# Mutating a minibinder against WDR60

Our starting design is an 87-residue minibinder modelled against WDR60, a tetrapod protein of which this may be only one domain. Every structure and outcome here is a computer's prediction, with no laboratory measurement behind it.

Target sequence: LFRPQESGLRSINITAIDFSPFGKPLFLVGCSDGSIRLHHMTSEYPLMQWNDSTKGQPIIALQWALTRPAVFFALDASSNIYIWDLLENDLLPVAKQTVPSEKVVTMTLLGEPEKANGLLGIVLAKESGQLDIQYVKKKWAFPQPDESDKLHSILLQSF

Starting design: MIDDDDDDDDDDDGFHPFKITFKVKSDNILSPEEIIEAAKIIVKMLRKEGDFYSPEDAKKAAKKIRKYFKKKGIDFKFSLTSFYISN

In silico complex, binder last:
Amino acid sequence: LFRPQESGLRSINITAIDFSPFGKPLFLVGCSDGSIRLHHMTSEYPLMQWNDSTKGQPIIALQWALTRPAVFFALDASSNIYIWDLLENDLLPVAKQTVPSEKVVTMTLLGEPEKANGLLGIVLAKESGQLDIQYVKKKWAFPQPDESDKLHSILLQSF
Amino acid sequence: MIDDDDDDDDDDDGFHPFKITFKVKSDNILSPEEIIEAAKIIVKMLRKEGDFYSPEDAKKAAKKIRKYFKKKGIDFKFSLTSFYISN
């Protein structure tokens, strides 16, 4: 079973989890200290871990892109939205959007993997009851050739 | 540090970026949990409608979502209040 690292701190709670929609045994875990972990379901240790991308802001939501196996999105408690593309950079997010003036309560993506046609929408639910829909730039919405194989190679190199 | 990530300004295929805004309204003040539930319902309905390519598609989807919430007894007002395209 999976267990977050506790060294040096009181407790770190799991605040988000999402399983790859591409039939891979991969899942993401987001934590109350802002860390994100990528796990293979058969391993007790993460394949990758990022501890500083949100500067300590708790992870509110995590979701894999429905159209890109190597891309995922994170929302933190300060309403920052991060795009991760592991093919482009496995150390840092490739884009960050700070949502102004209002707390984003949750984030989720539009579409289903089997019905995806290269468009990827993101829905932001805000405290006021406002729901905003934005579309992700095609760079991170359109799959790359051999993306699954490339991702596999990157994950083997991490360890 | 140099941060000129060339993130491509050649993606002007007419999709991006525009923002579609819905506003959820109820007789009662909505809690965060109720807002999340409404968002899940809206996402599920939007997935049935497919991806949006135009404001007209968004308006059609909004009408169906409004009808659904009225049927369930939630007074739900949709507004398509903002579109923008970055240059």

The binder's first strand runs alongside a target strand, with Ile20 and Phe22 hydrogen-bonding backbone to backbone with the target's Ile133 and Leu131. Binder Lys19 forms a salt bridge with target Asp132, while His16 and Phe18 rest on target Tyr135. The binder's first helix lies against the target's Thr106, Leu110, Gly111 and Gly129.

Each mutant is made from, and compared with, the best design so far, which we call the parent sequence. Mutations are always in the binder.

## Gly14Ile and Ile20Val

Q: Suppose we introduce Gly14Ile and Ile20Val. What happens to predicted binding?

A: It increases. Gly14, in a loop, has no stable partner, whereas isoleucine settles against the target's Ile83, Gln97 and Trp140, and its backbone hydrogen-bonds to Gln97 and Lys137. Val20 keeps the strand pairing with target Ile133 and packs against it too. Covering a largely nonpolar patch plausibly anchors the loop, though we cannot separate the two mutations. Both enter the parent sequence.

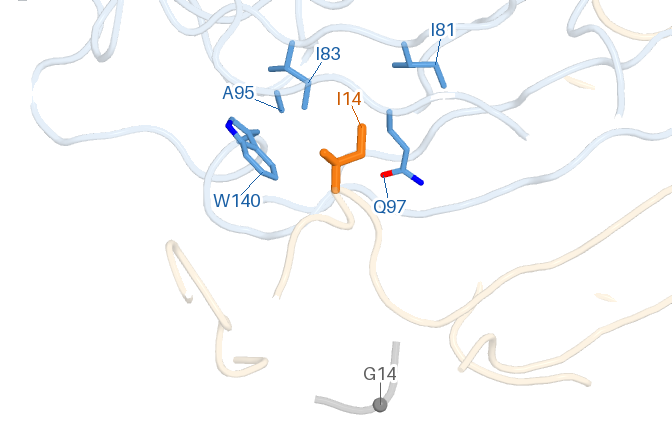
Gly14Ile near target Ile83, Gln97 and Trp140, with the old binder laid onto the new pose (old side chain gray, new orange, target residues blue). Throughout, dashed lines are the polar contacts of just the one model drawn; the text goes by what most predictions agree on, which may be fewer bonds.

## Met1Val, Ile14Glu and Val20Glu

Q: Are Met1Val, Ile14Glu and Val20Glu likely to make the binder stickier?

A: No, likely far less sticky, and no reliable pose emerges. Met1 has no stable contact to lose, but the glutamates replace side chains lying against target Ile83, Trp140 and Ile133. The cost of burying charge on such greasy surfaces is a reasonable explanation.

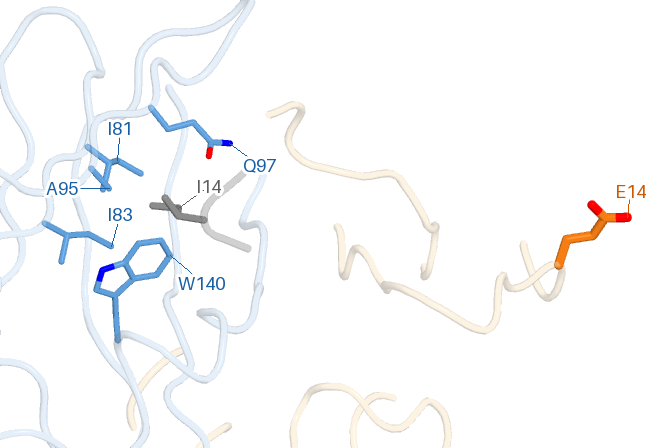
Ile14Glu laid onto the earlier pose, near target Ile81, Ile83 and Trp140.

## Phe15Tyr and Phe22Leu

Q: Does the Phe15Tyr, Phe22Leu mutant outperform the parent sequence in predicted binding?

A: No, it underperforms badly, and the binder shifts. In the loop, Phe15 nestles among the target's Ile81, Gln97, Ile122, Gln134 and Val136; tyrosine loses Ile81 and Val136, perhaps because its hydroxyl fits poorly there. In the strand, Leu22 still touches target Ile133 but loses the backbone bond to Leu131.

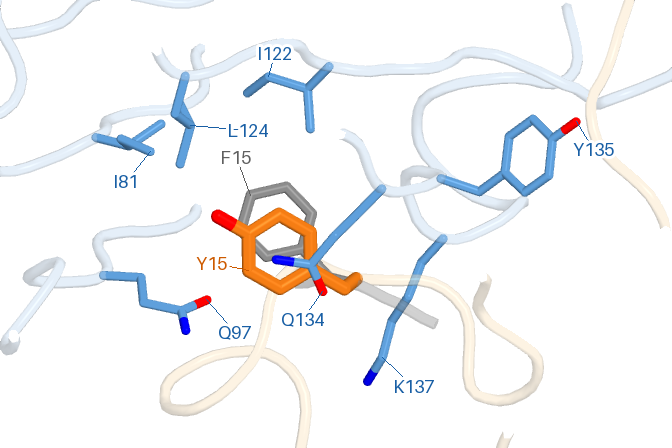
Phe15Tyr with target Ile81, Gln97, Ile122 and Gln134.

## Leu30Trp, Ala39Val and Phe52Trp

Q: What is the call on Leu30Trp, Ala39Val and Phe52Trp: keep, cut or indifferent?

A: Cut; predicted binding worsens. Trp30 only grazes target Glu127, helix residue Val39 firms up on Thr106, and Trp52 adds packing on Leu110 and Tyr135 to phenylalanine's contact with Ile133. Yet binder Val24 loses its backbone bond to target Gly129. The extra bulk may be levering the strand's end away.

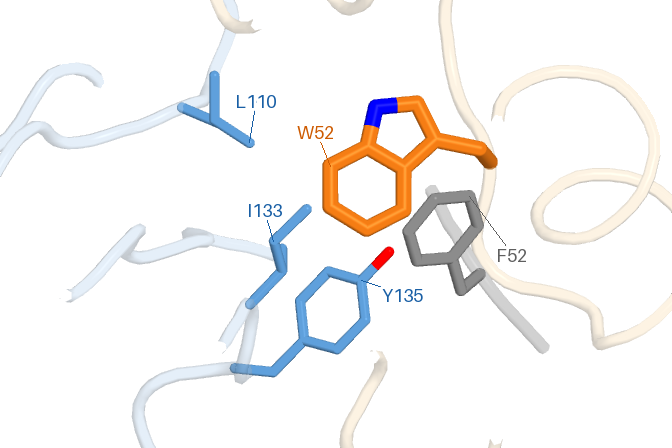
Phe52Trp with target Leu110, Ile133 and Tyr135.

## Asp6Glu and Ile42Leu

Q: Is predicted binding impaired by Asp6Glu and Ile42Leu?

A: No, it is roughly preserved. Neither acid at position 6 holds on to the target, and in the helix leucine leans on target Leu131 just as isoleucine does. The chemistry hardly changes, and the parent sequence stays.

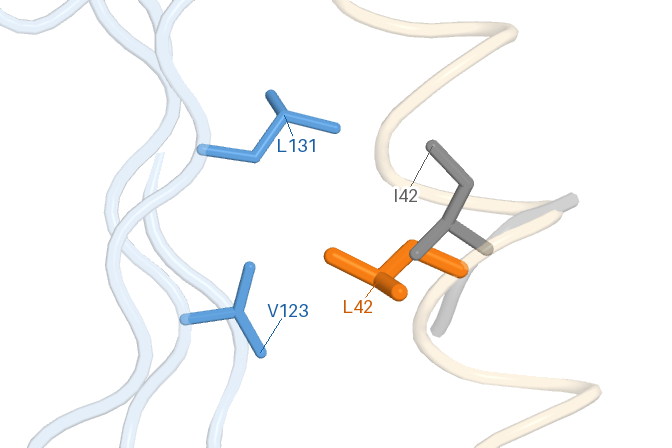
Ile42Leu with target Val123 and Leu131.

## Phe22Leu and Arg47Asn

Q: What is the verdict on Phe22Leu and Arg47Asn: tighter, looser or the same?

A: Much looser, by prediction. Leu22 keeps its backbone bond, but its side chain moves from target Ile133 to Leu131, and binder Val24 unpairs from target Gly129. From the helix, Arg47 hydrogen-bonds to the backbone of target Leu109, which the shorter asparagine fails to do. Either mutation could be responsible.

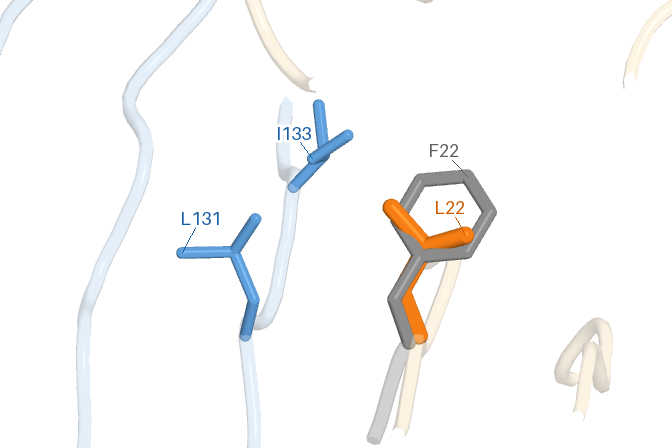
Phe22Leu with target Leu131 and Ile133.

## Phe15Tyr, Phe52Asn and Tyr53Lys

Q: If Phe15Tyr, Phe52Asn and Tyr53Lys go in, what happens to predicted binding?

A: It decreases sharply, and the pose moves. Tyr15 has no lasting contact. Asn52 gives up the packing on target Ile133 and the backbone bond to Tyr135, while Lys53 merely brushes target Leu119, where tyrosine sits firmly. These more polar replacements seem ill suited to nonpolar partners.

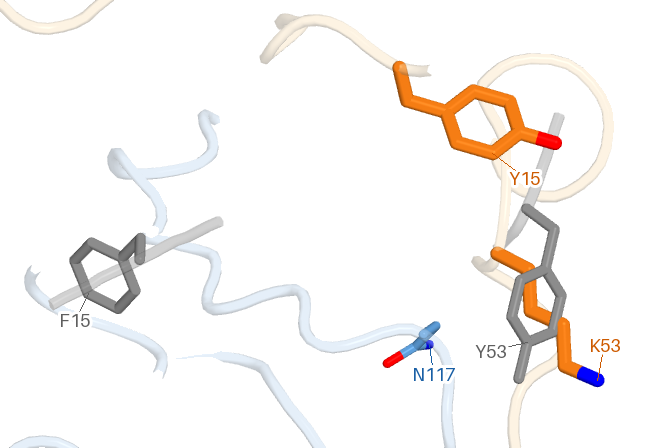
Phe15Tyr and Tyr53Lys, with target Asn117 drawn and the old binder laid onto the new pose.

## Leu46Val and Phe52Arg

Q: Should we expect Leu46Val and Phe52Arg to make the binder stickier?

A: No, expect it to be far less sticky. Leu46, in the helix, and Phe52 both cover target Ile133, and Leu46 also reaches Leu110. The shorter valine only skims target Tyr135, and the charged arginine finds no partner. The binder shifts, probably because this hydrophobic cluster has come apart.

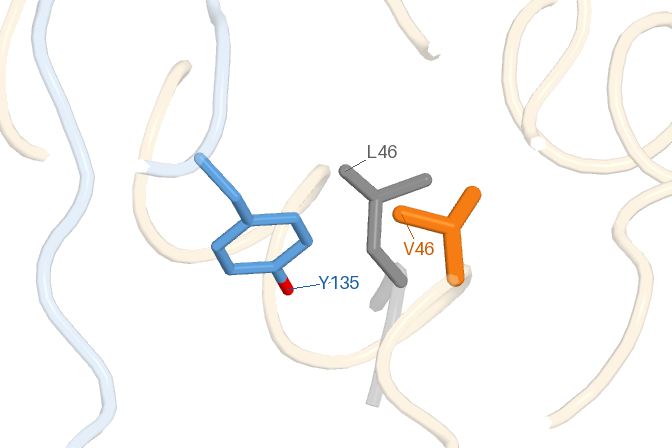
Leu46Val near target Tyr135, with the old binder laid onto the new pose.

## Phe22His, Val43Ser and Arg47Met

Q: With Phe22His, Val43Ser and Arg47Met, does the mutant beat the parent sequence in modelled binding?

A: No, it falls far behind and cannot be placed with confidence. Polar side chains replace Phe22, which covers target Ile133, and helix residue Val43, which covers Thr108 and Val123. Methionine also lacks arginine's hydrogen-bond donors for the target's Leu109 backbone. Any of these could contribute.

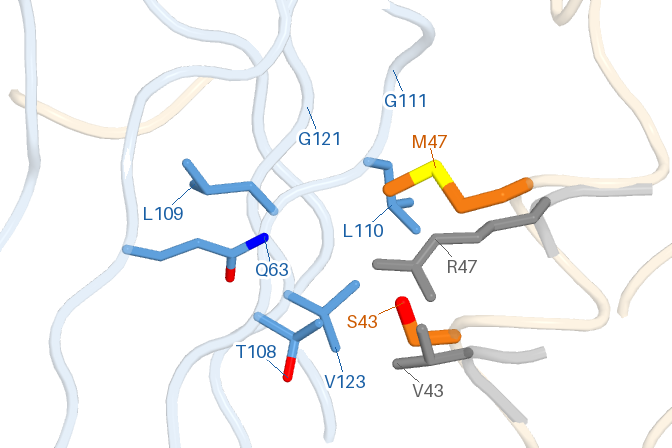
Arg47Met and Val43Ser laid onto the earlier pose, near target Thr108, Leu109 and Val123.

## Phe22His, Ile35Val and Ile42Val

Q: Do we keep Phe22His, Ile35Val and Ile42Val, cut them, or stay indifferent?

A: Cut; predicted binding worsens greatly, with no trustworthy pose. The valines trim helix side chains that touch target Glu127 and Gly129 (Ile35) and Leu131 (Ile42). Histidine is the more drastic chemical change, putting a polar ring where Phe22 meets target Ile133, so suspicion falls there.

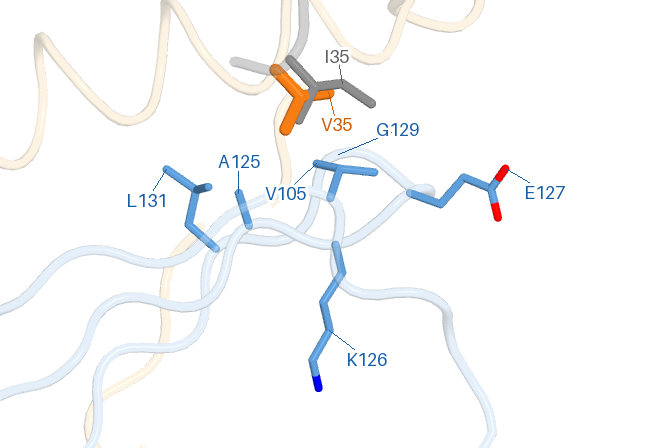
Ile35Val with target Glu127, Gly129 and Leu131.

## Met1Phe and Phe22Asn

Q: Do Met1Phe and Phe22Asn impair modelled binding?

A: Yes, severely, and the placement is uncertain. Since Met1 has no stable contact, the evidence points toward position 22. Asparagine is small, polar and a poor strand former, so it could weaken both the packing on target Ile133 and the pairing with Leu131.

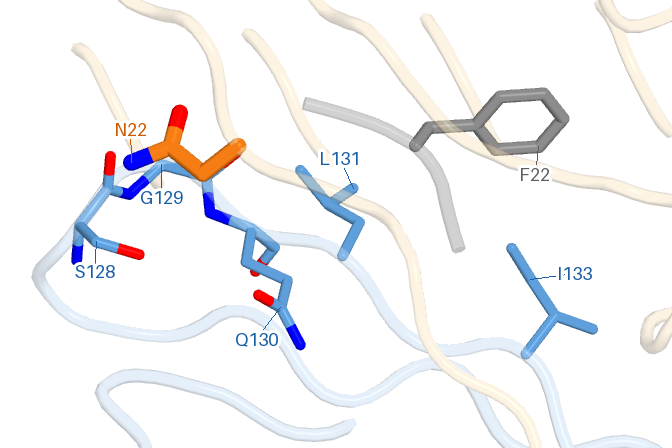
Phe22Asn laid onto the earlier pose, near target Leu131 and Ile133.

## Lys23Leu and Arg47Met

Q: With Lys23Leu and Arg47Met, is predicted binding tighter, looser or the same?

A: Much looser. Strand residue Lys23 stretches along the target's Ser128, Gly129 and Gln130, while leucine retains only Gln130. Met47 rests on target Tyr135 instead of hydrogen-bonding to Leu109. Both positions lose a positive charge, and the new greasy contact apparently does not compensate.

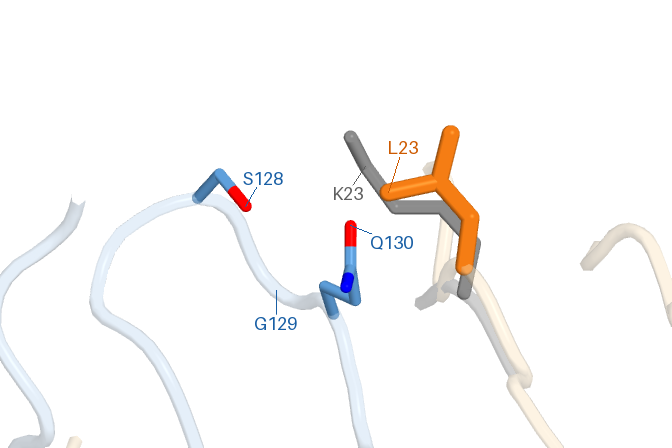
Lys23Leu with target Ser128, Gly129 and Gln130.

## Asp4Glu, Val24Pro and Phe52Tyr

Q: Now take Asp4Glu, Val24Pro and Phe52Tyr. What happens to modelled binding?

A: It decreases. Glu4 loses aspartate's contact with target Lys138, and Tyr52 trades target Ile133 for Leu110. Pro24 touches target Gly129, but the backbone bond that valine makes there is gone. Proline has no amide hydrogen and fits strands poorly, which may account for part of the loss.

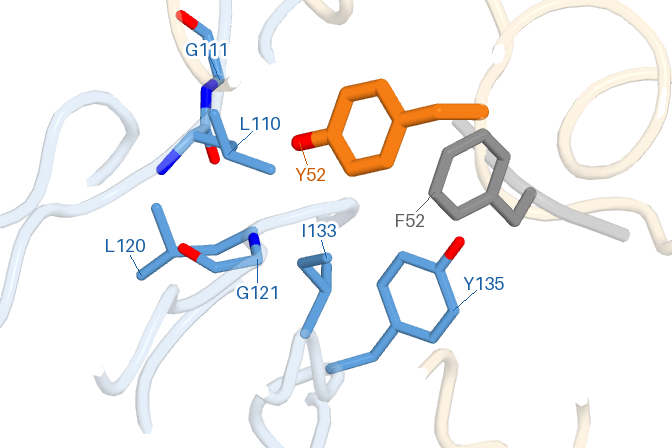
Phe52Tyr with target Leu110, Ile133 and Tyr135.

## Phe15Tyr and Leu30Thr

Q: Are Phe15Tyr and Leu30Thr likely to give a stickier binder?

A: No, likely a far less sticky one. Position 30 has no stable contact before or after, while Tyr15 keeps only target Gln134. The pose shifts, and binder Lys19 loses its salt bridge to target Asp132. This is our clearest suggestion that the pocket disfavors a hydroxyl, although Thr30 could affect the binder's own fold.

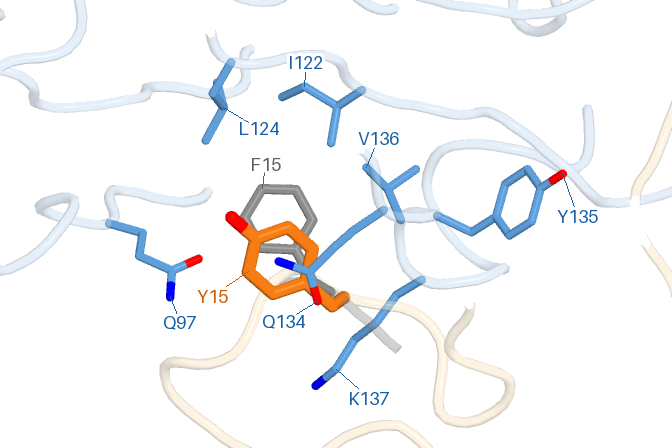
Phe15Tyr with target Gln97, Ile122, Gln134 and Val136.

## Ile14His, Phe18Met and Phe22Met

Q: Is the Ile14His, Phe18Met, Phe22Met mutant predicted to outperform the parent sequence?

A: No, it underperforms by a wide margin and has no dependable pose. Histidine brings polarity to the patch around target Ile83, and flexible methionines replace the rings on target Tyr135 and Ile133. Methionine is hydrophobic too, so shape may matter, but we cannot apportion the blame.

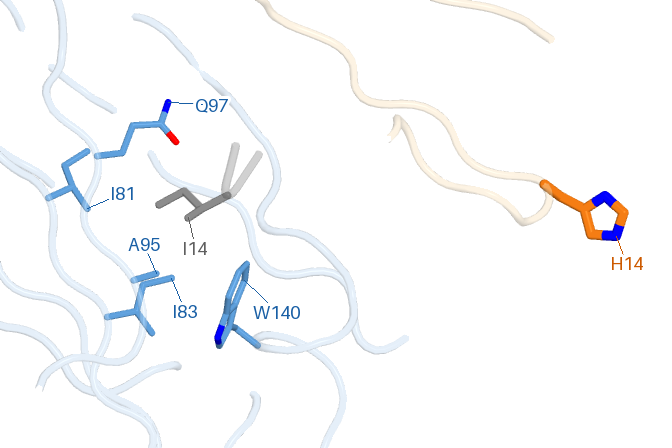
Ile14His laid onto the earlier pose, near target Ile83, Gln97 and Trp140.

## Met1Trp, Ile42Phe and Phe52Tyr

Q: Keep, cut or indifferent: where do Met1Trp, Ile42Phe and Phe52Tyr fall?

A: Cut; modelled binding worsens. Trp1 stays unengaged, and Phe42 reaches beyond target Leu131 to Val123 and Ile133. Tyr52, however, loses its packing on target Ile133 and its backbone bond to Tyr135. The larger ring at 42 may crowd it out, or the hydroxyl may be unwelcome.

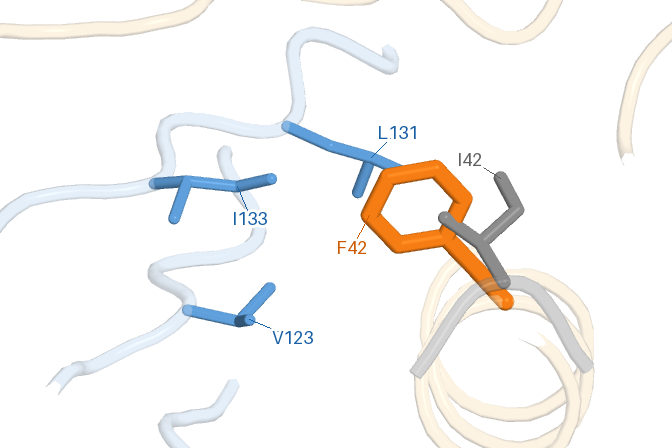
Ile42Phe with target Val123, Leu131 and Ile133.

## Phe15Ile, Phe22Leu and Lys23Ile

Q: Is binding expected to suffer from Phe15Ile, Phe22Leu and Lys23Ile?

A: Yes, heavily, and no convincing pose is found. Smaller aliphatic side chains replace the rings against target Ile122 and Ile133, and lysine's reach along Ser128 to Gln130 is shortened. Being greasy does not seem to be enough for these sites.

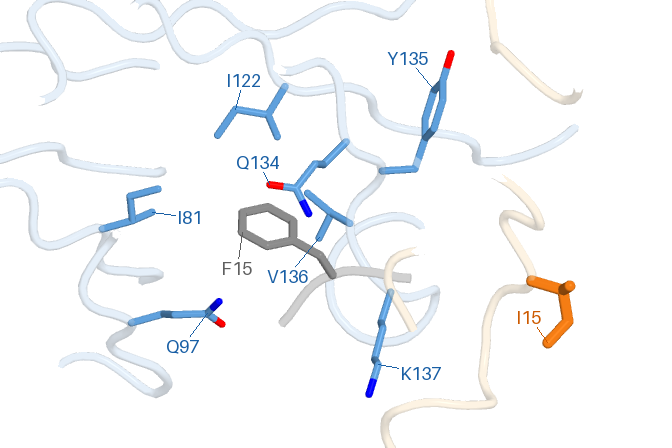
Phe15Ile laid onto the earlier pose, near target Ile81, Ile122 and Val136.

## His16Arg, Val24Leu and Ile42Ala

Q: And the verdict on His16Arg, Val24Leu and Ile42Ala: tighter, looser or the same?

A: Tighter, by prediction. Arg16 keeps histidine's backbone pairing with target Tyr135, packs on Val136 instead of hydrogen-bonding to it, and reaches the backbone of Gly118. Leu24 keeps the bond to target Gly129 and adds packing on Gly129 and Leu131. Ala42 nearly lets go of target Leu131, but binder Val43 and Phe78 now touch it, so alanine may be making room for its neighbors. The credit belongs to the set, and all three are carried forward.

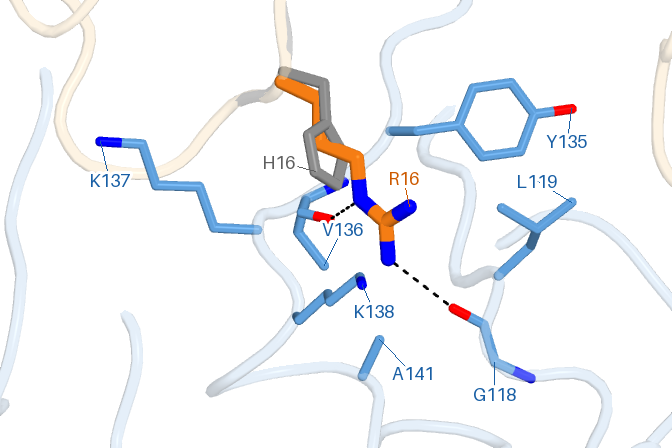
His16Arg with target Gly118, Tyr135, Val136 and Lys137.

## What this target wants from a binder

The best design overall carries Gly14Ile, His16Arg, Ile20Val, Val24Leu and Ile42Ala. It is predicted to bind far better than the start, with a confidently modelled interface.

Final design: MIDDDDDDDDDDDIFRPFKVTFKLKSDNILSPEEIIEAAKIAVKMLRKEGDFYSPEDAKKAAKKIRKYFKKKGIDFKFSLTSFYISN

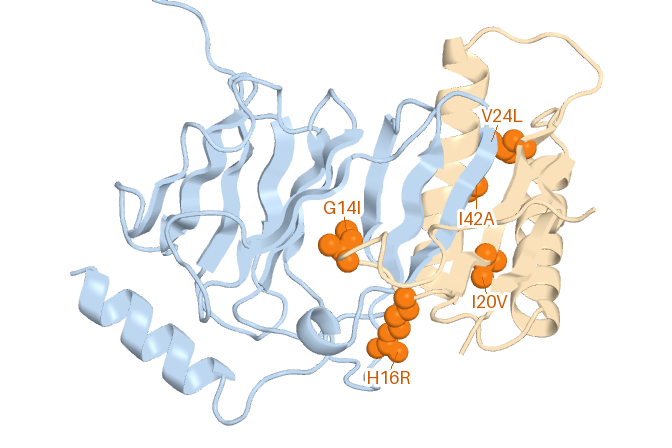
The final complex, with the target pale blue, the binder pale orange and side chains that differ from the start as orange spheres.

The predictions favor a binder strand paired with the target's Gly129, Leu131 and Ile133, with valine at 20, phenylalanine at 22 and leucine at 24. Every mutant that replaces Phe22 fares far worse, though always alongside other mutations. Binder Lys19 and Thr21 supply polar partners for target Asp132.

In the preceding loop, they favor a nonpolar isoleucine at 14 against target Ile81 and Ile83, phenylalanine at 15 in the pocket by Ile122 and Val136, and a long hydrogen-bond donor, arginine, at 16. In the helix and beyond, they favor hydrophobic Val43, Leu46 and Phe52 over the target's Val123, Leu110 and Ile133, with Arg47 retained. Position 42 can be small, at least alongside Arg16 and Leu24.

The predictions argue against charge or polarity at these nonpolar sites, tyrosine in place of Phe15 or Phe52, and proline in the pairing strand. Added bulk is no guarantee either, since a side chain can gain contacts while the interface as a whole is predicted to weaken.